The site on prophage protein DUF1660 from Flavobacterium posed a problem of mixed chemistry. A helix rich in phenylalanine ran into a short glycine-histidine-lysine loop beside a set of strands, so a nanobody had to cover greasy rings and accommodate polar backbone and positive charge close together. Nothing was assayed, and all structures and binding effects here are a model's predictions.

Target sequence: MNPLTSRHNVLFEKAFCRFFGHKFKTVRKVTDHFKEFECKVCHCHATNDVKGNKIHLSDELKDINKTLNQLYQKRQVAL

Starting nanobody: EVQLVESGGGLVQAGGSLRLSCAASGFTISNSNAYWYRQAPGKEREWVAAISFIGITMYADSVKGRFTISRDNSKNTVYLQMNSLKPEDTAVYYCNVQKRINEYNEKRYWGQGTQVTVSS

Here is the predicted structure of the unmutated complex.
């Protein structure tokens, strides 16, 4: 049961990520290795680096991921 | 090597109290969030309580007012004080510690669990 149904949950959610960290879910597969994530609570976005660590999804990384995904999709079709 | 060792479980009559401990070794818990979970036979594991690295606490509705999570960073230990125990609190209790690496990344550790049995 998710405790997000009370009025105090809204205020708590603003502070939750500061105190308990982000709770990421995968929202986009970019390639077999690279993915994009969204925090379930604050909705901030992340991606991963080559080592698998999550990092902020900057505008530059969004563009890089778009290019990687286009190349990935072309290989999936050709195979 | 990182280890979490739960202790303090046992058999207790309804209405009684137990204090669970979760002692960490191989890292310092001061920058970690800690959680207690429990799993009764035939049921899914459920969240019980949480304490953040700065001491903010949360509780499942079923234990609120009866259970208190706390931490002692000098002893590298997390506690669960369980009062007014009921037969439905019978479960294996697990400690989960989430060591913060940075804003986006954490390392999660689990203990082996300690049995709590509450007889009527």
């Amino acid at each position: 049961m998710n405790p997000l149904t009370s009025r105090h949950n809204v205020l708590f959610e603003k502070a939750f990520c500061r105190f308990f960290g982000h709770k990421f879910k995968t929202v986009r597969k970019v390639t077999d290795h690279f993915k994009e994530f969204e925090c379930k609570v604050c909705h901030c976005h992340a991606t991963n680096d080559v080592k698998g660590n999550k990092i902020h999804l900057s505008d530059e990384l969004k563009d890089i991921n778009k290019t990687l995904n286009q190349l990935y999709q072309k290989r999936q079709v050709a195979l | 090597e990182v280890q979490l060792v739960e202790s303090g479980g046992g058999l207790v009559q309804a209405g009684g109290s137990l204090r669970l401990s979760c002692a960490a070794s191989g890292f310092t818990i001061s920058n970690s969030n800690a959680y207690w979970y429990r799993q009764a036979p035939g049921k899914e594991r459920e969240w019980v309580a949480a304490i953040s690295f700065i001491g903010i606490t949360m509780y499942a509705d079923s234990v609120k007012g009866r259970f208190t999570i706390s931490r002692d960073n000098s002893k590298n230990t997390v506690y669960l004080q369980m009062n007014s125990l009921k037969p439905e609190d019978t479960a294996v209790y697990y400690c989960n510690v989430q060591k913060r690496i940075n804003e986006y990344n954490e390392k999660r550790y689990w203990g082996q669990g300690t049995q709590v049995t509450v007889s009527s």

Numbering runs sequentially along each chain. At the start, the binder's CDR1 and CDR2 covered target Phe16, Phe19 and Phe20, while CDR3 reached across the loop to the strands. Each variant was built on the best design so far, called the template.

The first variant combined Met58→Phe in CDR2 with Tyr104→Phe and Glu106→Tyr in CDR3. Met58 had rested on target Phe16 and Phe20, Tyr104 had lain against the strands and hydrogen-bonded to target His56, and Glu106 had grazed the site. Introduced into the template, these mutations produced a predicted loss in binding. No reliable pose emerged, so the loss could not be traced to any one of them.

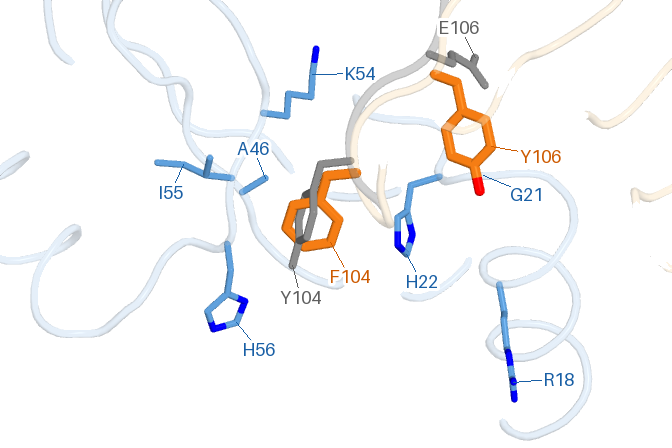
Tyr104→Phe and Glu106→Tyr near target His22, Lys54 and His56, with old side chains gray, new ones orange and target residues blue. The close-ups each come from a single predicted structure, whose polar contacts are dashed; the text counts only contacts that most of the models share.

Next came Ile54→Pro and Ile56→Glu in CDR2, where both isoleucines had touched target Phe19, together with Glu103→Pro in CDR3, where the glutamate had hydrogen-bonded to target His22. With these in the binder, predicted affinity fell steeply, and the model could not place the complex with confidence. A charge beside an aromatic ring and prolines constraining two loops were all plausible costs.

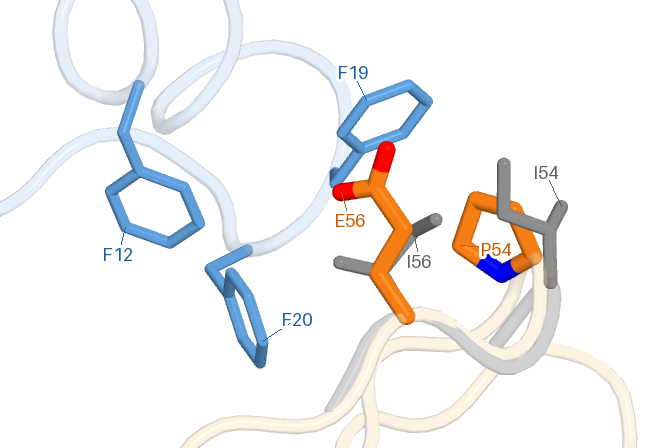
Ile56→Glu and Ile54→Pro, laid onto the template's pose, near target Phe12, Phe19 and Phe20.

Another variant carried Ser52→Asn, Met58→Phe, Gln98→Glu and Glu103→Asp. Ser52 and Met58 had sat on the target's helix, while in CDR3 Gln98 and Glu103 had hydrogen-bonded to target Lys23 and His22, respectively. The modelled grip tightened, and this became the template. Asn52 hydrogen-bonded to the backbone of target Phe19, Phe58 extended its packing to target Phe12 and Ala15, Glu98 formed a salt bridge with Lys23, and Asp103 met His22 backbone to backbone. Binder Arg100 also settled against target Gly21. Wider coverage of the helix and a matched charge probably outweighed the contacts that binder Asn33 and Ile54 lost with Phe19, though no mutation was isolated.

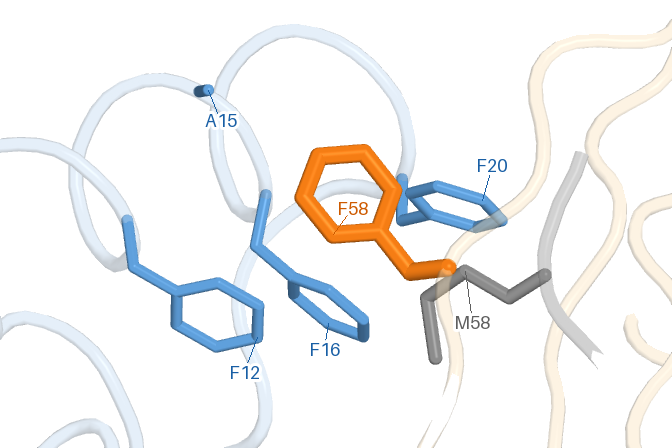
Met58→Phe beside target Phe12, Ala15, Phe16 and Phe20.

Asn52→Tyr, Phe58→Asn and Tyr104→Asp then altered the backbone bond to target Phe19, the ring on the helix and the ring on the strands. This binder was predicted to underperform the template by a wide margin and had no dependable pose. Trading two well-packed rings for small polar groups probably left hydrophobic surface uncovered, and tyrosine may have crowded position 52.

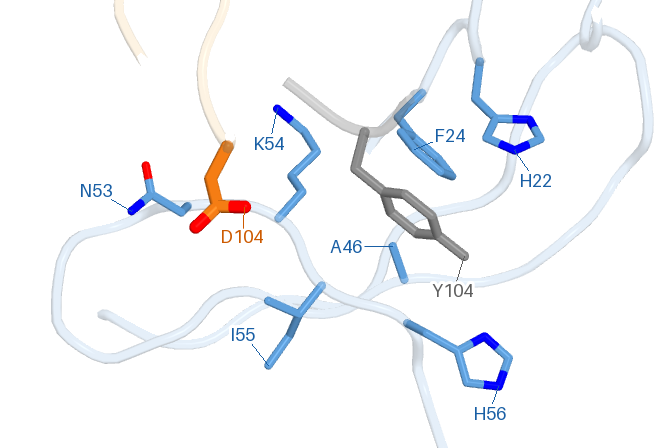
Tyr104→Asp, laid onto the template's pose, near target His22, Phe24, Ala46 and Asn53 through His56.

Glu106→Tyr was tried alone, at a position that only brushed target His22. Modeling suggested that the binder lost affinity. Tyr106 hydrogen-bonded to the backbone of target Phe20 and leaned on Gly21, but binder Arg100 left Gly21 and binder Tyr35 stopped packing on target Lys23. In this setting the ring seemed to displace contacts worth more than its own.

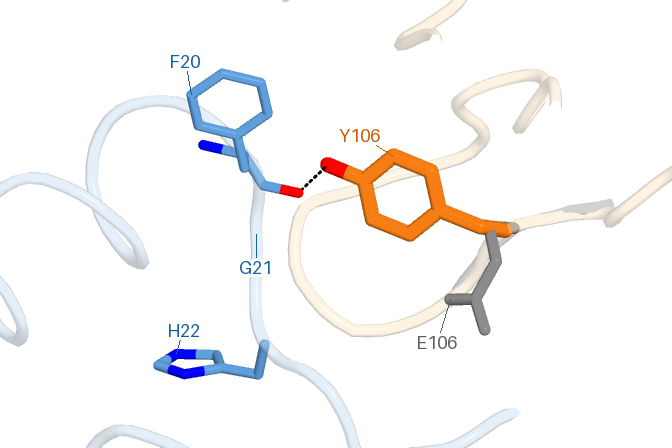
Glu106→Tyr beside target Phe20, Gly21 and His22.

The next set was Tyr35→Gly in CDR1, Asn52→Asp and Asp103→Asn. Tyr35 had touched target Phe20 and Lys23, while Asn52 and Asp103 had bonded to the target's backbone. Together, the mutations produced a large predicted loss in binding and left the pose uncertain. Glycine would leave a hollow beside Phe20, and aspartate lacks the side-chain donor of asparagine, so either could have contributed.

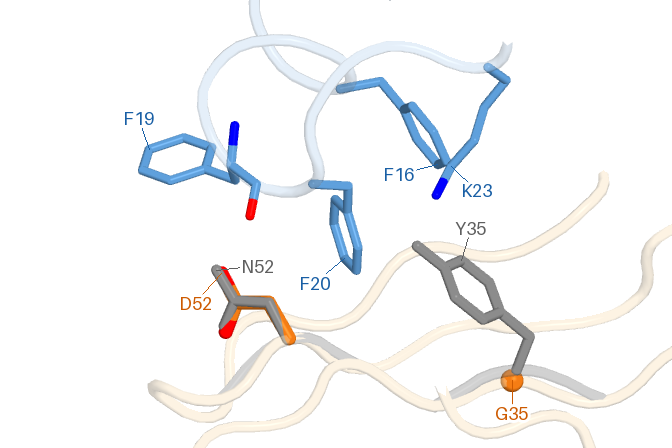
Asn52→Asp and Tyr35→Gly, laid onto the template's pose, near target Phe16, Phe19, Phe20 and Lys23.

Arg100→Tyr replaced a CDR3 residue that lay on target Gly21, close to the like charge of Lys23. When the tyrosine went in, predicted affinity dropped sharply, with no convincing pose. Any relief from repulsion was apparently outweighed by something the arginine supplied.

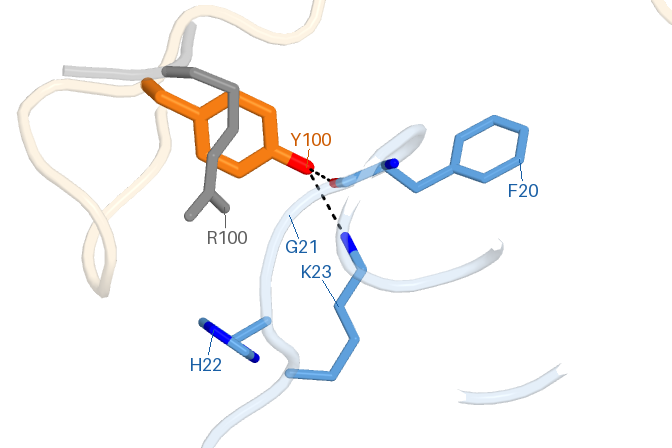
Arg100→Tyr near target Phe20, Gly21, His22 and Lys23.

Arg100→Asn put a small polar group at the same spot over target Gly21. The computed grip loosened greatly, and the pose was again unresolved. Since neither a ring nor a short amide substituted, arginine's reach, charge or hydrogen-bond donors probably mattered, either against the target or in shaping CDR3.

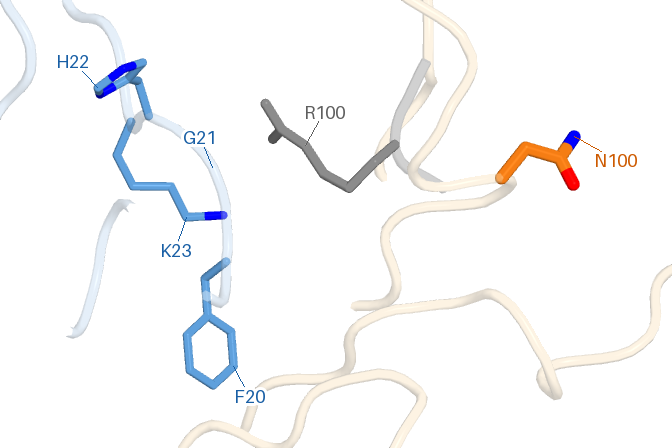
Arg100→Asn, laid onto the template's pose, near target Phe20, Gly21, His22 and Lys23.

Asn52→Ser, Phe58→Met and Glu98→Gln restored starting residues against the target's helix and Lys23, and were joined by Arg108→Asp, at another CDR3 arginine near that lysine. The resulting binder was predicted to underperform the template. Ser52 made no backbone bond, Met58 fell short of target Phe12 and Ala15, Gln98 offered Lys23 only a hydrogen bond, and Asp108 found no stable partner. This supported the value of the three reverted positions as a group, although the aspartate confounded the comparison.

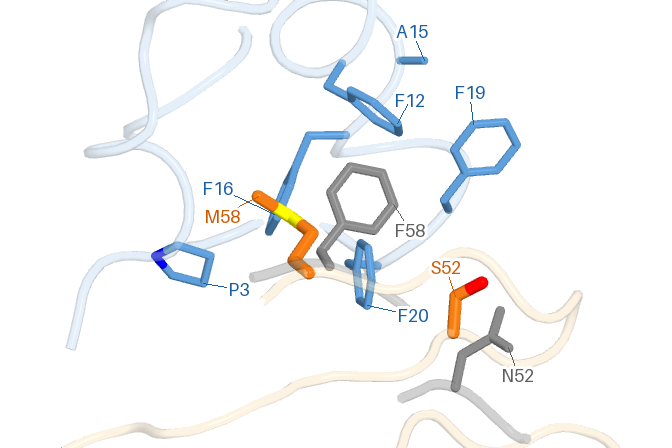
Phe58→Met and Asn52→Ser near target Phe12, Ala15, Phe16, Phe19 and Phe20.

Asp103→Gln changed a residue that had held target His22 only through its main chain. Modeling suggested that the binder gained affinity, and the mutation was carried forward. Gln103 kept that bond and added hydrogen bonds to the backbone of target Arg18 and Gly21. The longer, neutral amide could probably donate to carbonyls at the end of the helix, which a carboxylate cannot do.

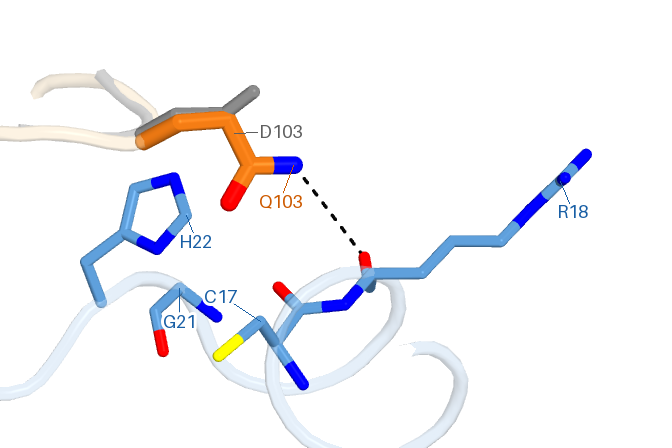
Asp103→Gln beside target Cys17, Arg18, Gly21 and His22.

A further variant joined Ala34→Leu, at a CDR1 position without steady target contact, to Gln103→Asp and Glu106→Tyr, which had respectively bonded to and skimmed the target's loop. In the template, these produced a large predicted loss in binding. Leu34 stayed off the target, Asp103 lacked the bonds to target Arg18 and Gly21, and Tyr106 again occupied Gly21 at the expense of binder Arg100. Two costs seen separately may have added up.

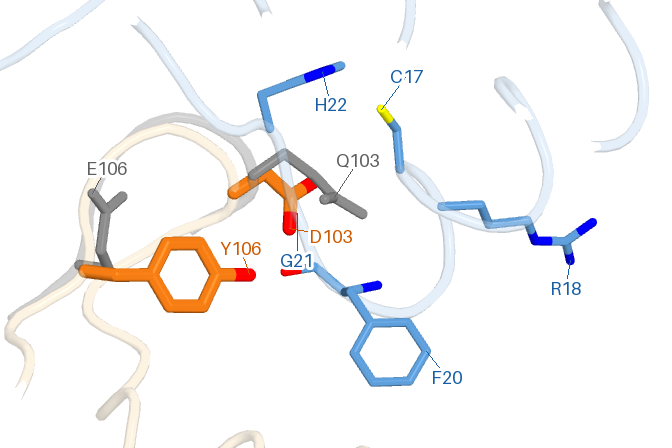
Gln103→Asp and Glu106→Tyr near target Arg18, Phe20, Gly21 and His22.

Asn33→Met, Ile56→Thr, Arg100→Trp and Tyr104→His spanned all three CDRs, replacing contacts with target Phe20, Phe19, Gly21 and the strands, respectively. With all four in place, predicted affinity fell heavily and no trustworthy pose was found. The result fitted the earlier sensitivity of Arg100, but the other mutations also removed a polar side chain or reduced hydrophobic surface.

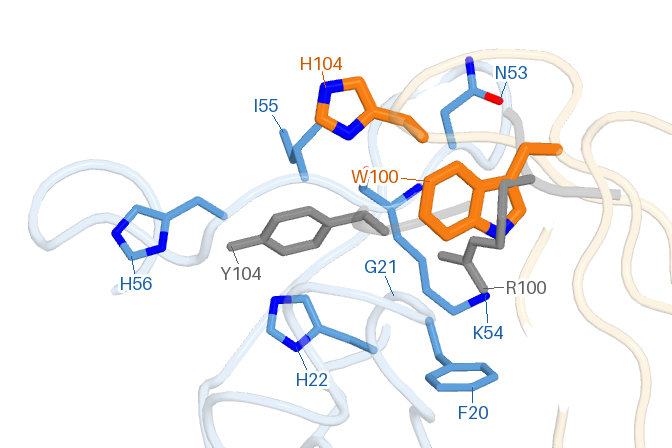
Tyr104→His and Arg100→Trp, laid onto the template's pose, near target Phe20 through His22 and Asn53 through His56.

Glu106→Tyr, Lys107→Tyr and Arg108→Glu changed consecutive CDR3 residues. Glu106 had hardly reached target His22, Lys107 had no steady contact, and Arg108 had sat near the like charge of target Lys23. The predicted grip tightened, making this the new template. Glu108 formed a salt bridge with Lys23, and Tyr107 stayed clear of the target. This time Tyr106 packed on Lys23 and bonded to the backbone of target Phe24, while binder Arg100 gained hydrogen bonds to the backbone of target Phe20 and His22. Reversing the charge may have helped the tyrosine settle where it no longer competed with Arg100, but the three mutations were not separated.

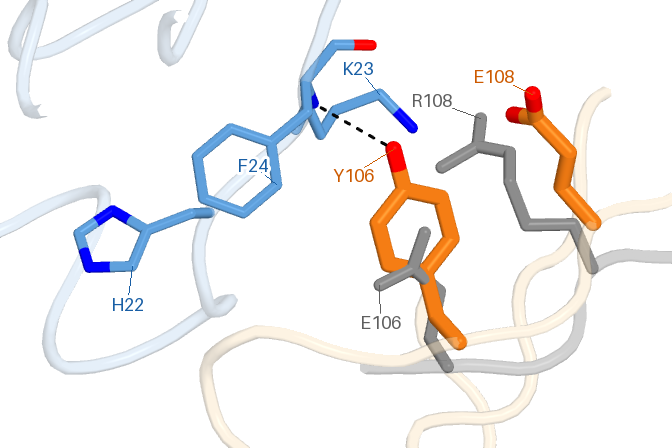
Glu106→Tyr and Arg108→Glu beside target His22, Lys23 and Phe24.

Ile51→Leu exchanged isomers at a CDR2 position in marginal contact with target Phe20. This binder was predicted to fall far short of the template. Leu51 remained just as marginal, but binder Ala50, Phe58 and Tyr35 lost packing on target Phe16, Phe12 and Lys23, respectively, while small contacts formed elsewhere. Isoleucine may have supported the shape of CDR2, though these shifts hardly explained so large an effect.

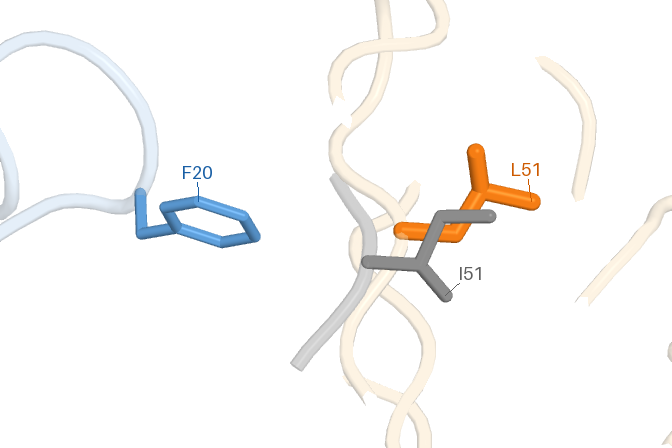
Ile51→Leu near target Phe20.

Ala34→Leu, Phe58→Met, Gln103→Asp and Tyr104→Phe covered one residue off the interface and three on the target's helix, loop and strands. Modeling suggested that the binder roughly retained its affinity, and the template was kept. Met58 now reached the same helix residues as phenylalanine, and Phe104 kept the tyrosine's packing. The hydroxyl, which by then no longer bonded to target His56, seemed dispensable. Asp103 again lacked the glutamine's extra bonds, and the contacts did not explain why no net cost appeared.

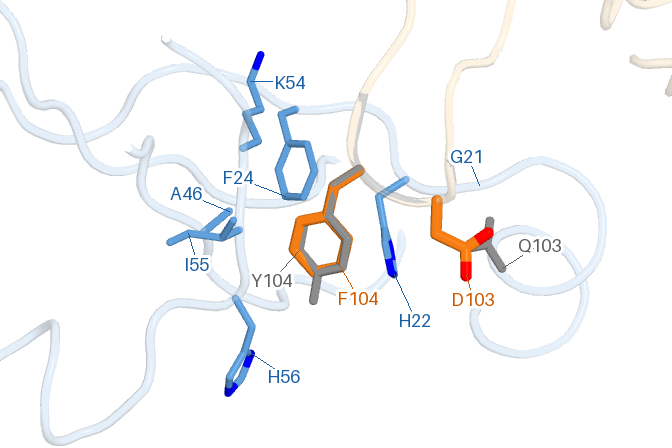
Tyr104→Phe and Gln103→Asp near target Gly21, His22, Phe24 and Lys54 through His56.

Asn52→Ile replaced the amide that bonded to the backbone of target Phe19 and packed on Phe20. On its own, it produced a large predicted loss in binding. The binder adopted a different pose, with Ile52 against target Ala15. Although its surroundings were aromatic, this position seemed to need a compact polar group to fix the binder's place on the helix.

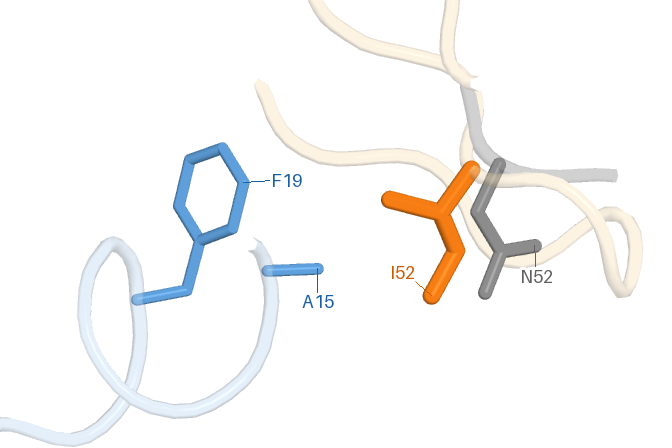
Asn52→Ile near target Ala15 and Phe19, with the old binder laid onto the new pose.

Asn96→Lys, Glu98→Tyr, Tyr104→Asp and Asn105→Ser all lay in CDR3. Asn96 had grazed target Lys23, Glu98 had paired with it, Tyr104 had covered the strands, and Asn105 had bonded to the backbone of target Lys54. Once these were in, predicted affinity plunged, and no pose could be assigned with confidence. Likely causes included a less favorable charge balance around Lys23 and the missing ring on the strands.

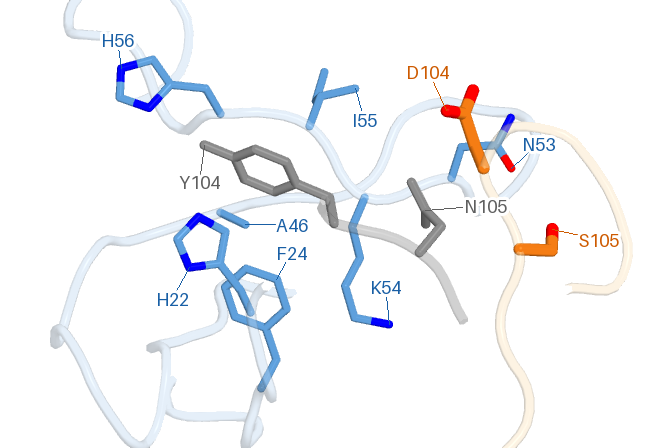
Tyr104→Asp and Asn105→Ser, laid onto the template's pose, near target Phe24, Ala46 and Asn53 through His56.

The best design overall carried Ser52→Asn, Met58→Phe, Gln98→Glu, Glu103→Gln, Glu106→Tyr, Lys107→Tyr and Arg108→Glu. It was predicted to bind far better than the starting nanobody, with moderate confidence in the interface.

Final sequence: EVQLVESGGGLVQAGGSLRLSCAASGFTISNSNAYWYRQAPGKEREWVAAINFIGITFYADSVKGRFTISRDNSKNTVYLQMNSLKPEDTAVYYCNVEKRINQYNYYEYWGQGTQVTVSS

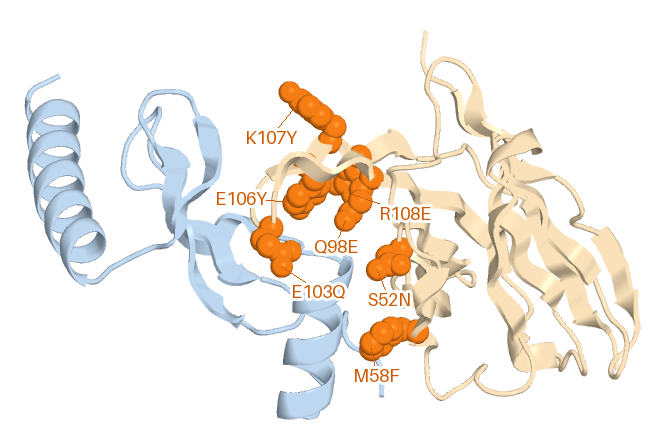
The final complex, with the target pale blue, the binder pale orange and side chains that differ from the start as orange spheres.

On the target's helix, the predictions favored hydrophobic cover from binder Tyr35, Trp47, Ala50, Ile56 and phenylalanine or possibly methionine at 58, with Asn33 and Asn52 bonding to the backbone. At the target's loop, they favored Arg100 and Gln103 as backbone partners and glutamates at 98 and 108 flanking target Lys23. Tyr106 helped only as part of the set that included Tyr107 and Glu108. On the strands, they favored tyrosine or phenylalanine at binder position 104, with Asn105 alongside. The clearest things to avoid were replacing Arg100, putting isoleucine at 52 and swapping Ile51 for leucine. Small or charged residues in place of the rings at 35, 58 and 104 were also disfavored, though they were tried only in combinations.